# Fitting a minibinder to a STAS domain

The site on this STAS domain-containing protein from Micromonosporaceae mixes two kinds of chemistry. Leucines, alanines and a valine offer greasy surface, while arginines and a glutamate sit close by. A binder has to cover the first group without leaving the second short of water or polar partners.

Target sequence: MTATLAVGATLTRADIPALCADLALLLRDHPARVVVIDVAVARPDVVTAEAVARLRLTARRHGSRLVVTGAGPDLVGLLNLLGLGPGDP

Starting minibinder, 92 residues: NILGGADDVLGVRDLLEFARLFHGMAENVFRAFQELRRNERDPERRRRLAEFYRQLSRIFAGYIGNAARRSDSEEVKRMARIAAERKRIIEQ

Predicted starting complex, target first:
Amino acid sequence: MTATLAVGATLTRADIPALCADLALLLRDHPARVVVIDVAVARPDVVTAEAVARLRLTARRHGSRLVVTGAGPDLVGLLNLLGLGPGDP
Amino acid sequence: NILGGADDVLGVRDLLEFARLFHGMAENVFRAFQELRRNERDPERRRRLAEFYRQLSRIFAGYIGNAARRSDSEEVKRMARIAAERKRIIEQ
């Protein structure tokens, strides 16, 4: 079972807690082994990296494995540097 | 949803796992910064990446510091001290 959550192009740091809460509620209501975080429209920047890191923690707390999809080359490089790569962590 | 608000149910073990996650990322940023200083020859690119790594270091050290303020774990406190020192080095 897979859950999916998108990260938007206009995400701010202030939006991150709500995004994490959305994921937590999704996983509480629909437990999944894998969470797909869709970053196809996200900026390759610090805020997106922070969001992915926070979402990984949220997924772990619910027993889910986080998978990132849709990252462009710059974001792939950033996530890999941080150990948050789009592959199976 | 972290230590600053909605996640008040974090236990001590959750704080340690939280801190370890961000510590690993902060360590990766520090290594990337050191490599940048040694190897990047383009002054404009070096300046842009250095600022990018400073921002990441600030964010991650902040998360670890927040965990350390709520934890009695010596491991968490040590990670916070290391992250703060590395942040200082990156900021000069």

All structures and binding effects here come from computation, not experiment. Each step makes substitutions in the template, the best design so far, and is compared with it.

## 1. Y53→L and F60→P

In the binder's second helix, Y53 rests on target L81 and F60 on target L82. The predicted verdict is sharply reduced binding. L53 only grazes L81, P60 has no lasting contact, and the binder shifts. Lost hydrophobic bulk and a helix-disrupting proline could both contribute.

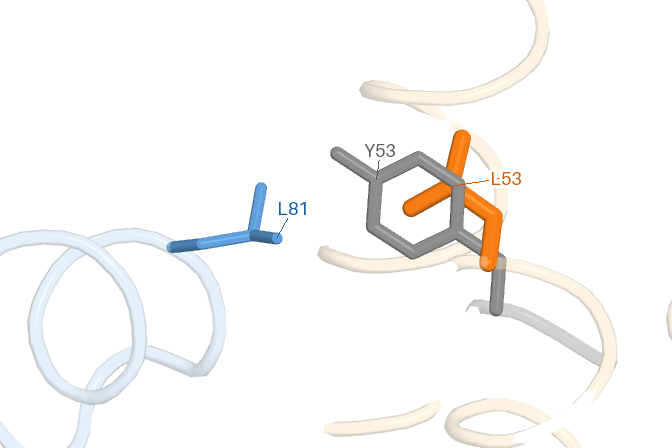
Y53→L beside target L81, with the old side chain gray, the new one orange and the target's residues blue. Dashes in these pictures mark polar contacts in a single prediction; the description keeps to bonds found in a majority of the models.

## 2. F22→L and F52→I

Binder F22, in the first helix, touches target A53, while F52, in the second, spans target D45, V46 and L78. Following these substitutions, the binder should bind more tightly, and both enter the template. L22 meets target L57, and I52 keeps only V46. Smaller side chains may let the helices settle better, though neither is tested alone.

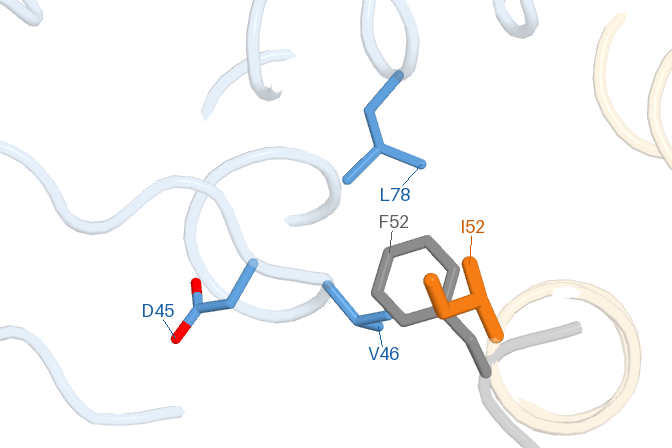
F52→I near target D45, V46 and L78.

## 3. M25→I

Binder M25, in the first helix, reaches target A53, L82 and L84. The isoleucine form is predicted to grip more tightly and becomes the template. I25 retains just L82, while binder L21 gains target R56. A compact, less flexible side chain may suit this spot better than a long one.

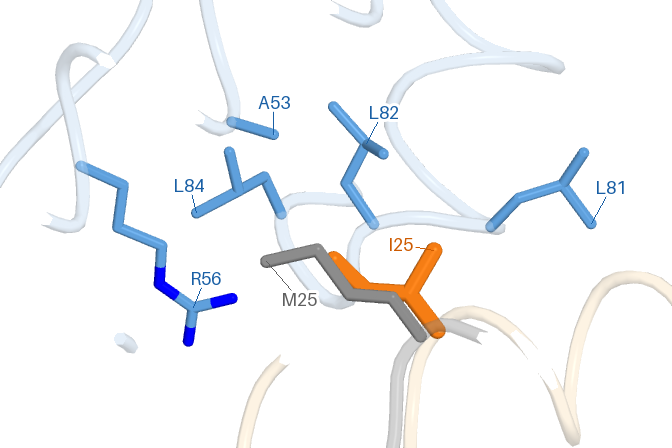
M25→I near target A53, R56, L82 and L84.

## 4. D8→V and I59→R

Binder loop residue D8 brushes target R61, and I59, in the second helix, lies against target E50. Predicted binding is far weaker than the template's. V8 makes no stable contact. R59 forms a salt bridge with E50 but also crowds target R13, so repulsion may outweigh the new pairing.

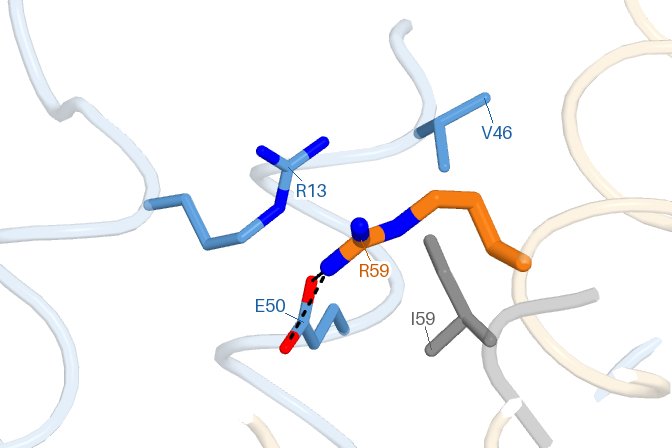
I59→R among target R13, V46 and E50.

## 5. L56→V and I59→V

Binder L56 and I59, a helical turn apart, contact target V46 and E50 respectively. Given two valines, the model expects greatly diminished binding. V59 keeps E50, but V56 hardly reaches V46. The binder moves, and its N28 loses a hydrogen bond to the target's L81 backbone. The shorter pair probably underfills the interface.

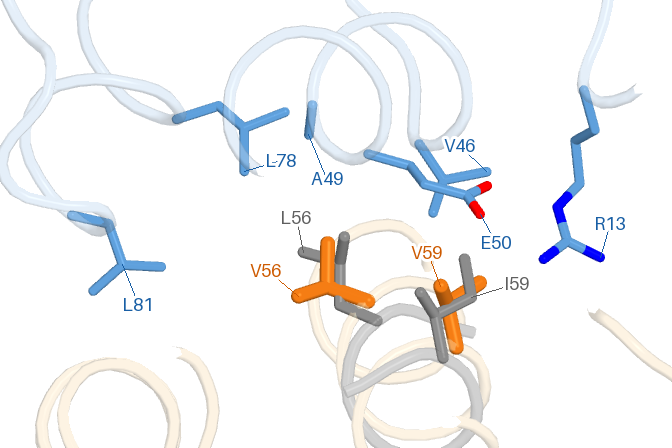
L56→V and I59→V near target V46, E50 and L78.

## 6. R13→E

The binder's own R13, in the first helix, has no regular target partner. The charge reversal comes out as a neutral change in the prediction, so the template stays. E13 finds no partner either, which probably explains the indifference.

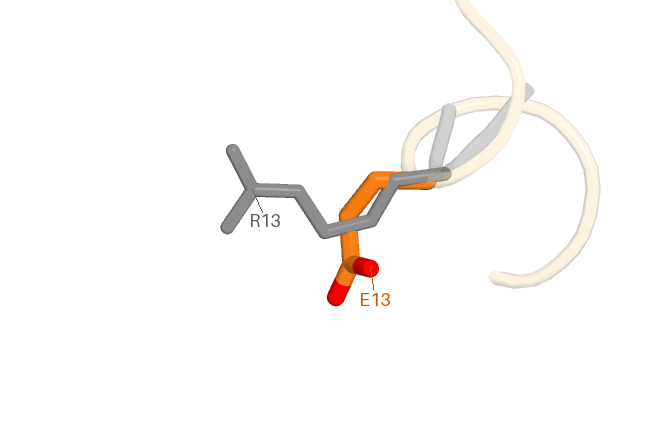
Binder R13→E, with no target residue near enough to draw.

## 7. E17→N and F60→H

Binder E17, in the first helix, forms a salt bridge with target R60, and F60 covers target A53 and L82. The computed verdict is much weaker binding. N17 loses the bridge and H60 only skims L82. New salt bridges to target D74 apparently cannot offset the missing charge and nonpolar cover.

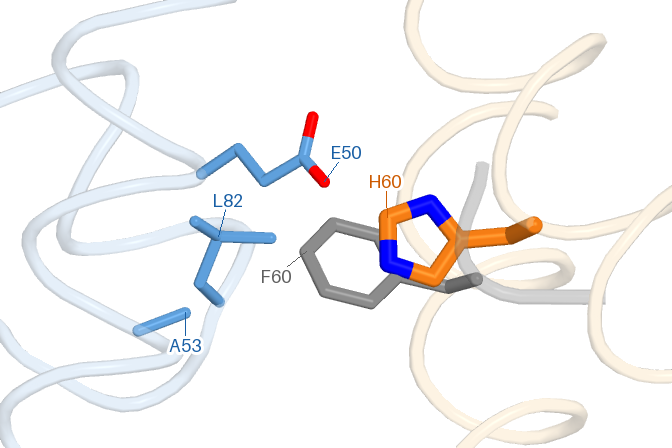
F60→H near target E50, A53 and L82.

## 8. I25→M, A32→Y, Q55→F and Y63→R

Binder I25 touches target L82, A32 grazes target L81, and Q55 meets target V46. Binder Y63, in the second helix, hydrogen-bonds to target E50 and R54. With all four replaced, the binder is expected to bind far less tightly. No reliable pose emerges, so any explanation is tentative, but R63 would bring positive charge toward target arginines.

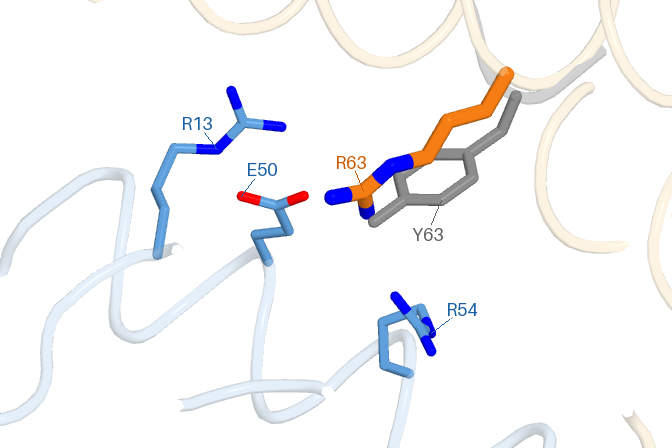
Y63→R laid onto the earlier pose, near target R13, E50 and R54.

## 9. L3→F, G11→A, E17→N and I25→V

In the binder's opening loop, L3 brushes target R54 and G11 has no steady contact. Binder E17 pairs with target R60, and I25 sits on target L82. This form is predicted to grip less tightly. F3 and A11 find no partners, V25 keeps L82, and N17 scarcely reaches R60. The lost salt bridge is a plausible contributor.

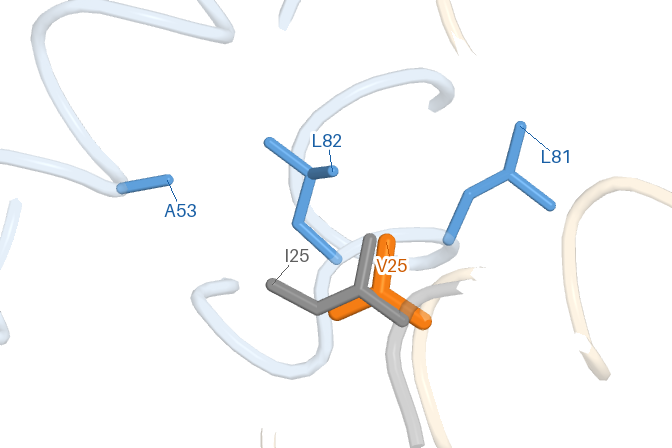
I25→V near target A53, L81 and L82.

## 10. V9→D

Binder V9, also in the loop, lightly touches target R61. Binding is likely about equal to the template's, and the substitution is not kept. D9 stays at the fringe of R61 without forming a salt bridge, so its charge seems to go unused.

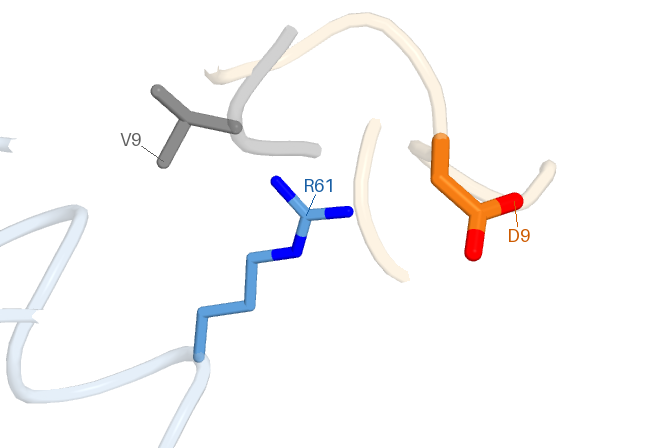
V9→D near target R61, with the old binder laid onto the new pose.

## 11. L21→Y and Q55→P

Binder L21, in the first helix, lies along target R56 and L57, while Q55, in the second, touches target V46. The model expects severely diminished binding. It cannot place the binder with confidence. Tyrosine may be too bulky here, or proline may distort the second helix.

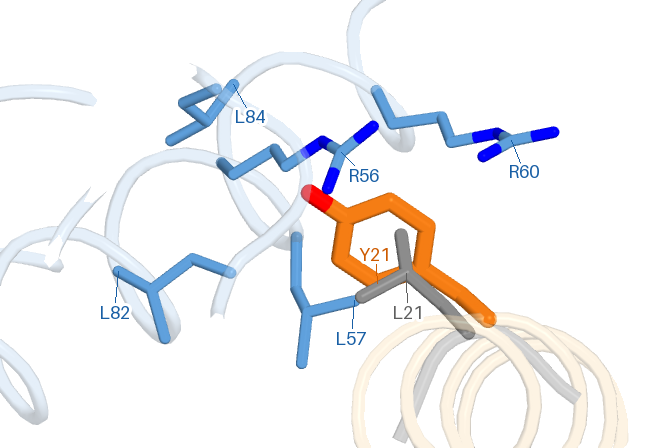
L21→Y laid onto the earlier pose, near target R56, L57 and R60.

## 12. I2→D, L21→V, I25→V and L56→F

Binder I2 is a loop residue without a partner. Binder L21 contacts target R56 and L57, I25 target L82, and L56 target V46. The prediction is a major setback. F56 spreads across target V46, A49, L78, L81 and L82, yet V21 loses both partners and binder N28 lets go of L81. Extra contact in one place may pry the interface apart elsewhere.

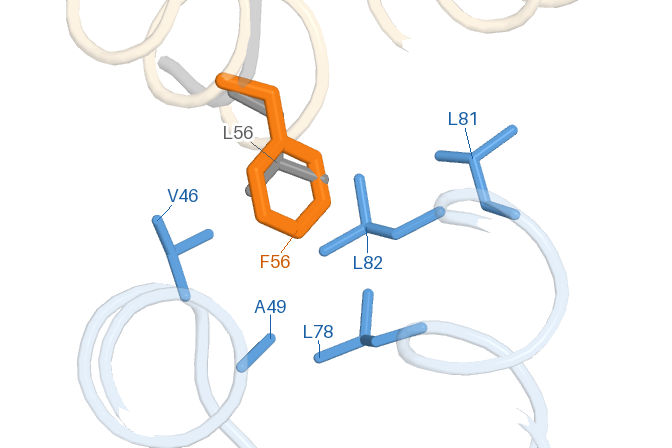
L56→F among target V46, A49, L78, L81 and L82.

## 13. L10→F, L21→I, N28→P and Y63→L

Binder L10 skims target R61, and L21 rests on target R56 and L57. Binder N28 hydrogen-bonds to the target's L81 backbone, and Y63 to target E50 and R54. The predicted verdict is heavily reduced binding, with no trustworthy pose. Neither proline nor leucine can supply those side-chain hydrogen bonds, though blame cannot be divided among four substitutions.

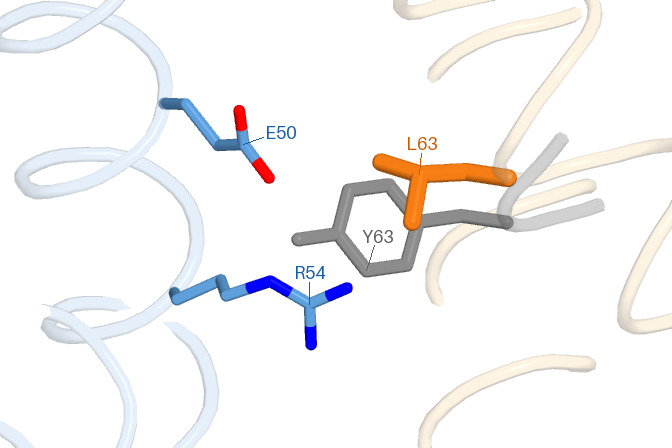
Y63→L near target E50 and R54.

## 14. N28→I

Binder N28, in the first helix, both leans on target L81 and hydrogen-bonds to its backbone. Following this substitution, the binder should bind far less tightly. I28 makes only glancing contact and the pose shifts. The amide probably anchors the helix in a way that a similarly sized hydrocarbon cannot.

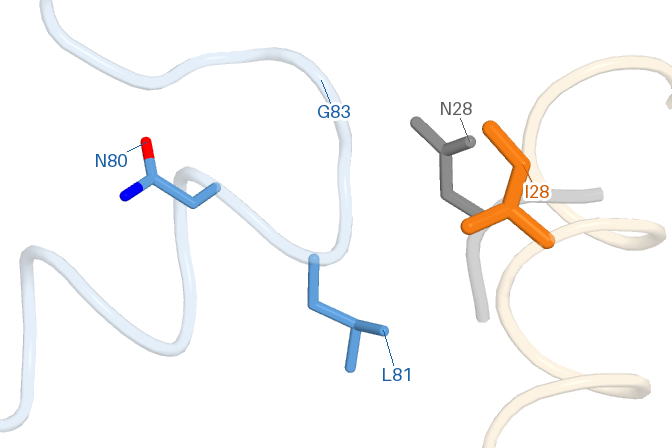
N28→I beside target N80, L81 and G83.

## 15. I25→M and I52→L

Binder I25 touches target L82, and I52 touches target V46. This form has a weaker predicted grip. M25 adds target A53 and L52 adds target L78, but binder L21 trades target R56 for R60. That reverses the gain at R56 in step 3, again suggesting that methionine fits position 25 less well.

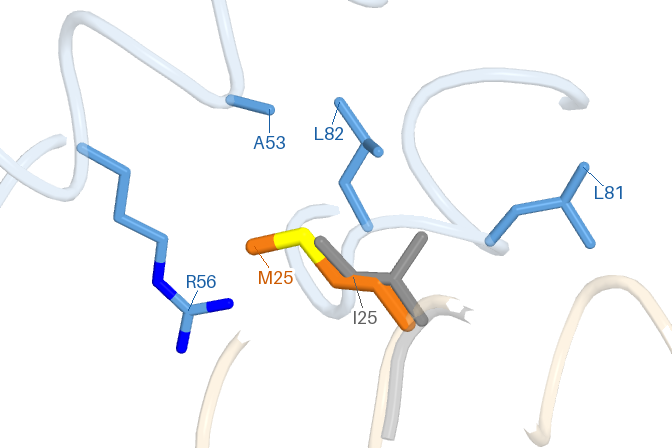
I25→M near target A53, R56 and L82.

## 16. V9→D and I59→K

Binder V9 grazes target R61, and I59 leans on target E50. Binding is likely much poorer than the template's. D9 remains peripheral, while K59 approaches target R13 without bridging to E50, and binder Y63 loses its hydrogen bond to target R54. Since V9→D alone is neutral, the lysine and its like-charge neighbor are the probable cause.

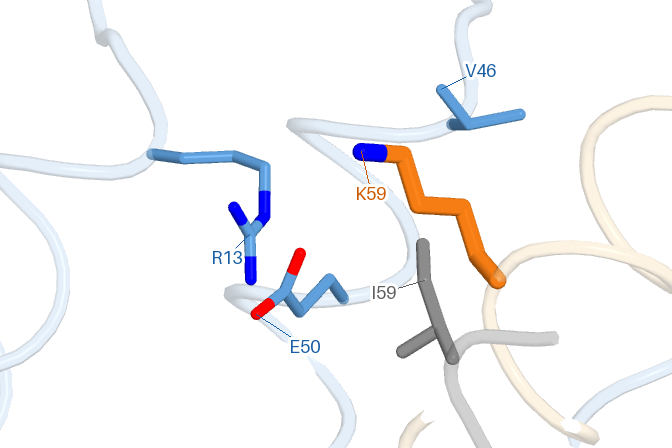
I59→K among target R13, V46 and E50.

## 17. D14→E, L56→I, I59→V and F60→Y

Binder D14, in the first helix, brushes target R61. Binder L56, I59 and F60 cover target V46, E50, A53 and L82. Given these conservative swaps, the model expects greatly diminished binding. E14 engages R61, and I56 and V59 keep their partners, but Y60 loses contact and the binder shifts. Its hydroxyl may be unwelcome on that nonpolar patch.

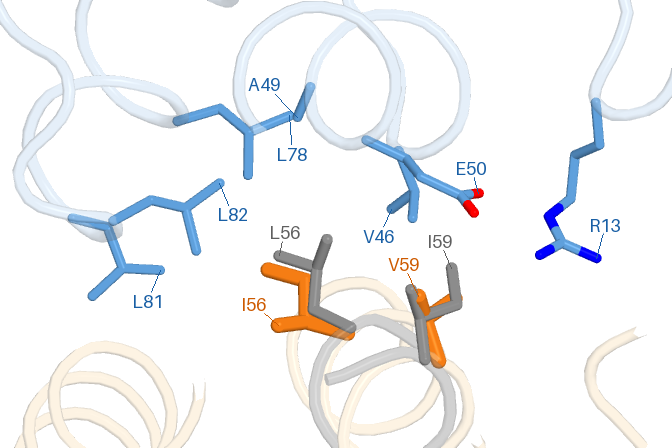
L56→I and I59→V near target V46, E50 and L82.

## 18. V9→D, R13→E, L22→S and N66→R

Binder V9 grazes target R61 and L22 touches target L57, while binder R13 and N66 have no steady partners. The prediction is an improvement, and all four enter the template. D9 now meets target P17 and forms a salt bridge with target R54, and binder F18 gains target A53. E13 brushes R61, S22 makes no contact, and R66 sits near the like charge of target R13. The first two substitutions are neutral alone, so the gain presumably needs one of the others or the combination.

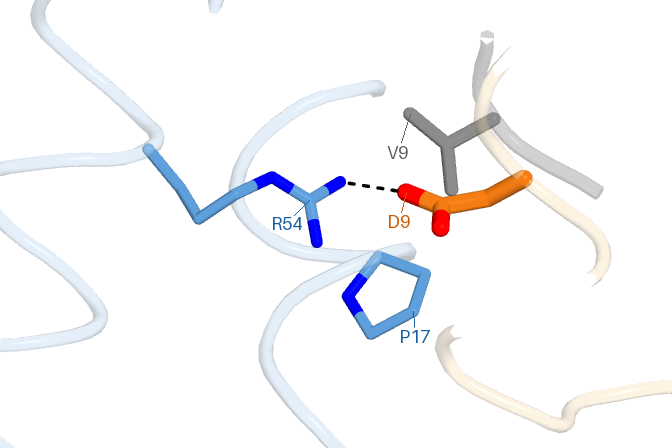
V9→D near target P17 and R54, with the old binder laid onto the new pose.

## 19. Y63→M

Binder Y63 lies against target E50 and R54 and hydrogen-bonds to both. The computed verdict is reduced binding, so the template stands. M63 holds neither residue, suggesting that this spot rewards a ring with a polar tip.

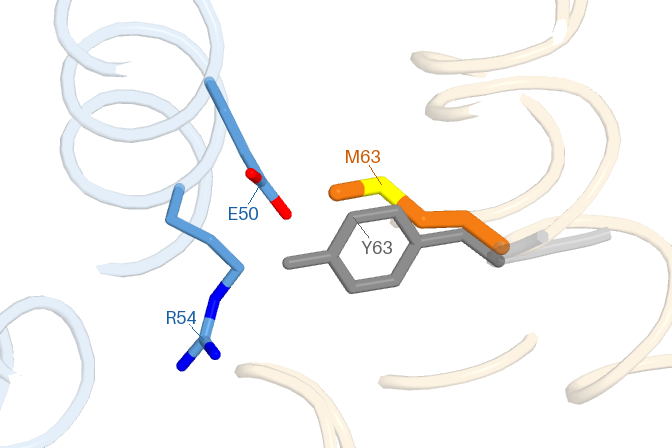
Y63→M beside target E50 and R54.

## What the predictions favor

The best design comes from step 18 and carries V9→D, R13→E, F22→S, M25→I, F52→I and N66→R relative to the start. Its predicted binding is far better, and its interface is modelled with confidence.

Final sequence: NILGGADDDLGVEDLLEFARLSHGIAENVFRAFQELRRNERDPERRRRLAEIYRQLSRIFAGYIGRAARRSDSEEVKRMARIAAERKRIIEQ

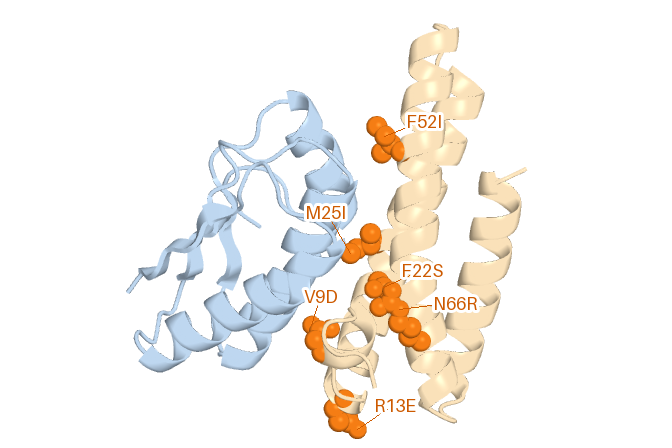
The final complex, with the target pale blue, the binder pale orange and side chains that differ from the start as orange spheres.

The predictions favor a well-fitted nonpolar center: binder F18, L21, I25, Y53, L56, I59 and F60 covering target V46, A53, L57, L81, L82 and their neighbors. Isoleucine beats methionine at binder position 25, while the other preferences are inferred from grouped substitutions or contacts alone.

Around that center, the model wants polar partners: the amide of binder N28 for the target's L81 backbone, and binder Y63 for target E50 and R54. Both have support from single substitutions. Acidic binder residues D9, D14 and E17 complete the rim by pairing with target R54, R60 and R61.

The predictions argue against positive charge at binder position 59, replacing F60, prolines in the contacting helices, and trading the hydrogen bonds of N28 or Y63 for hydrophobic bulk.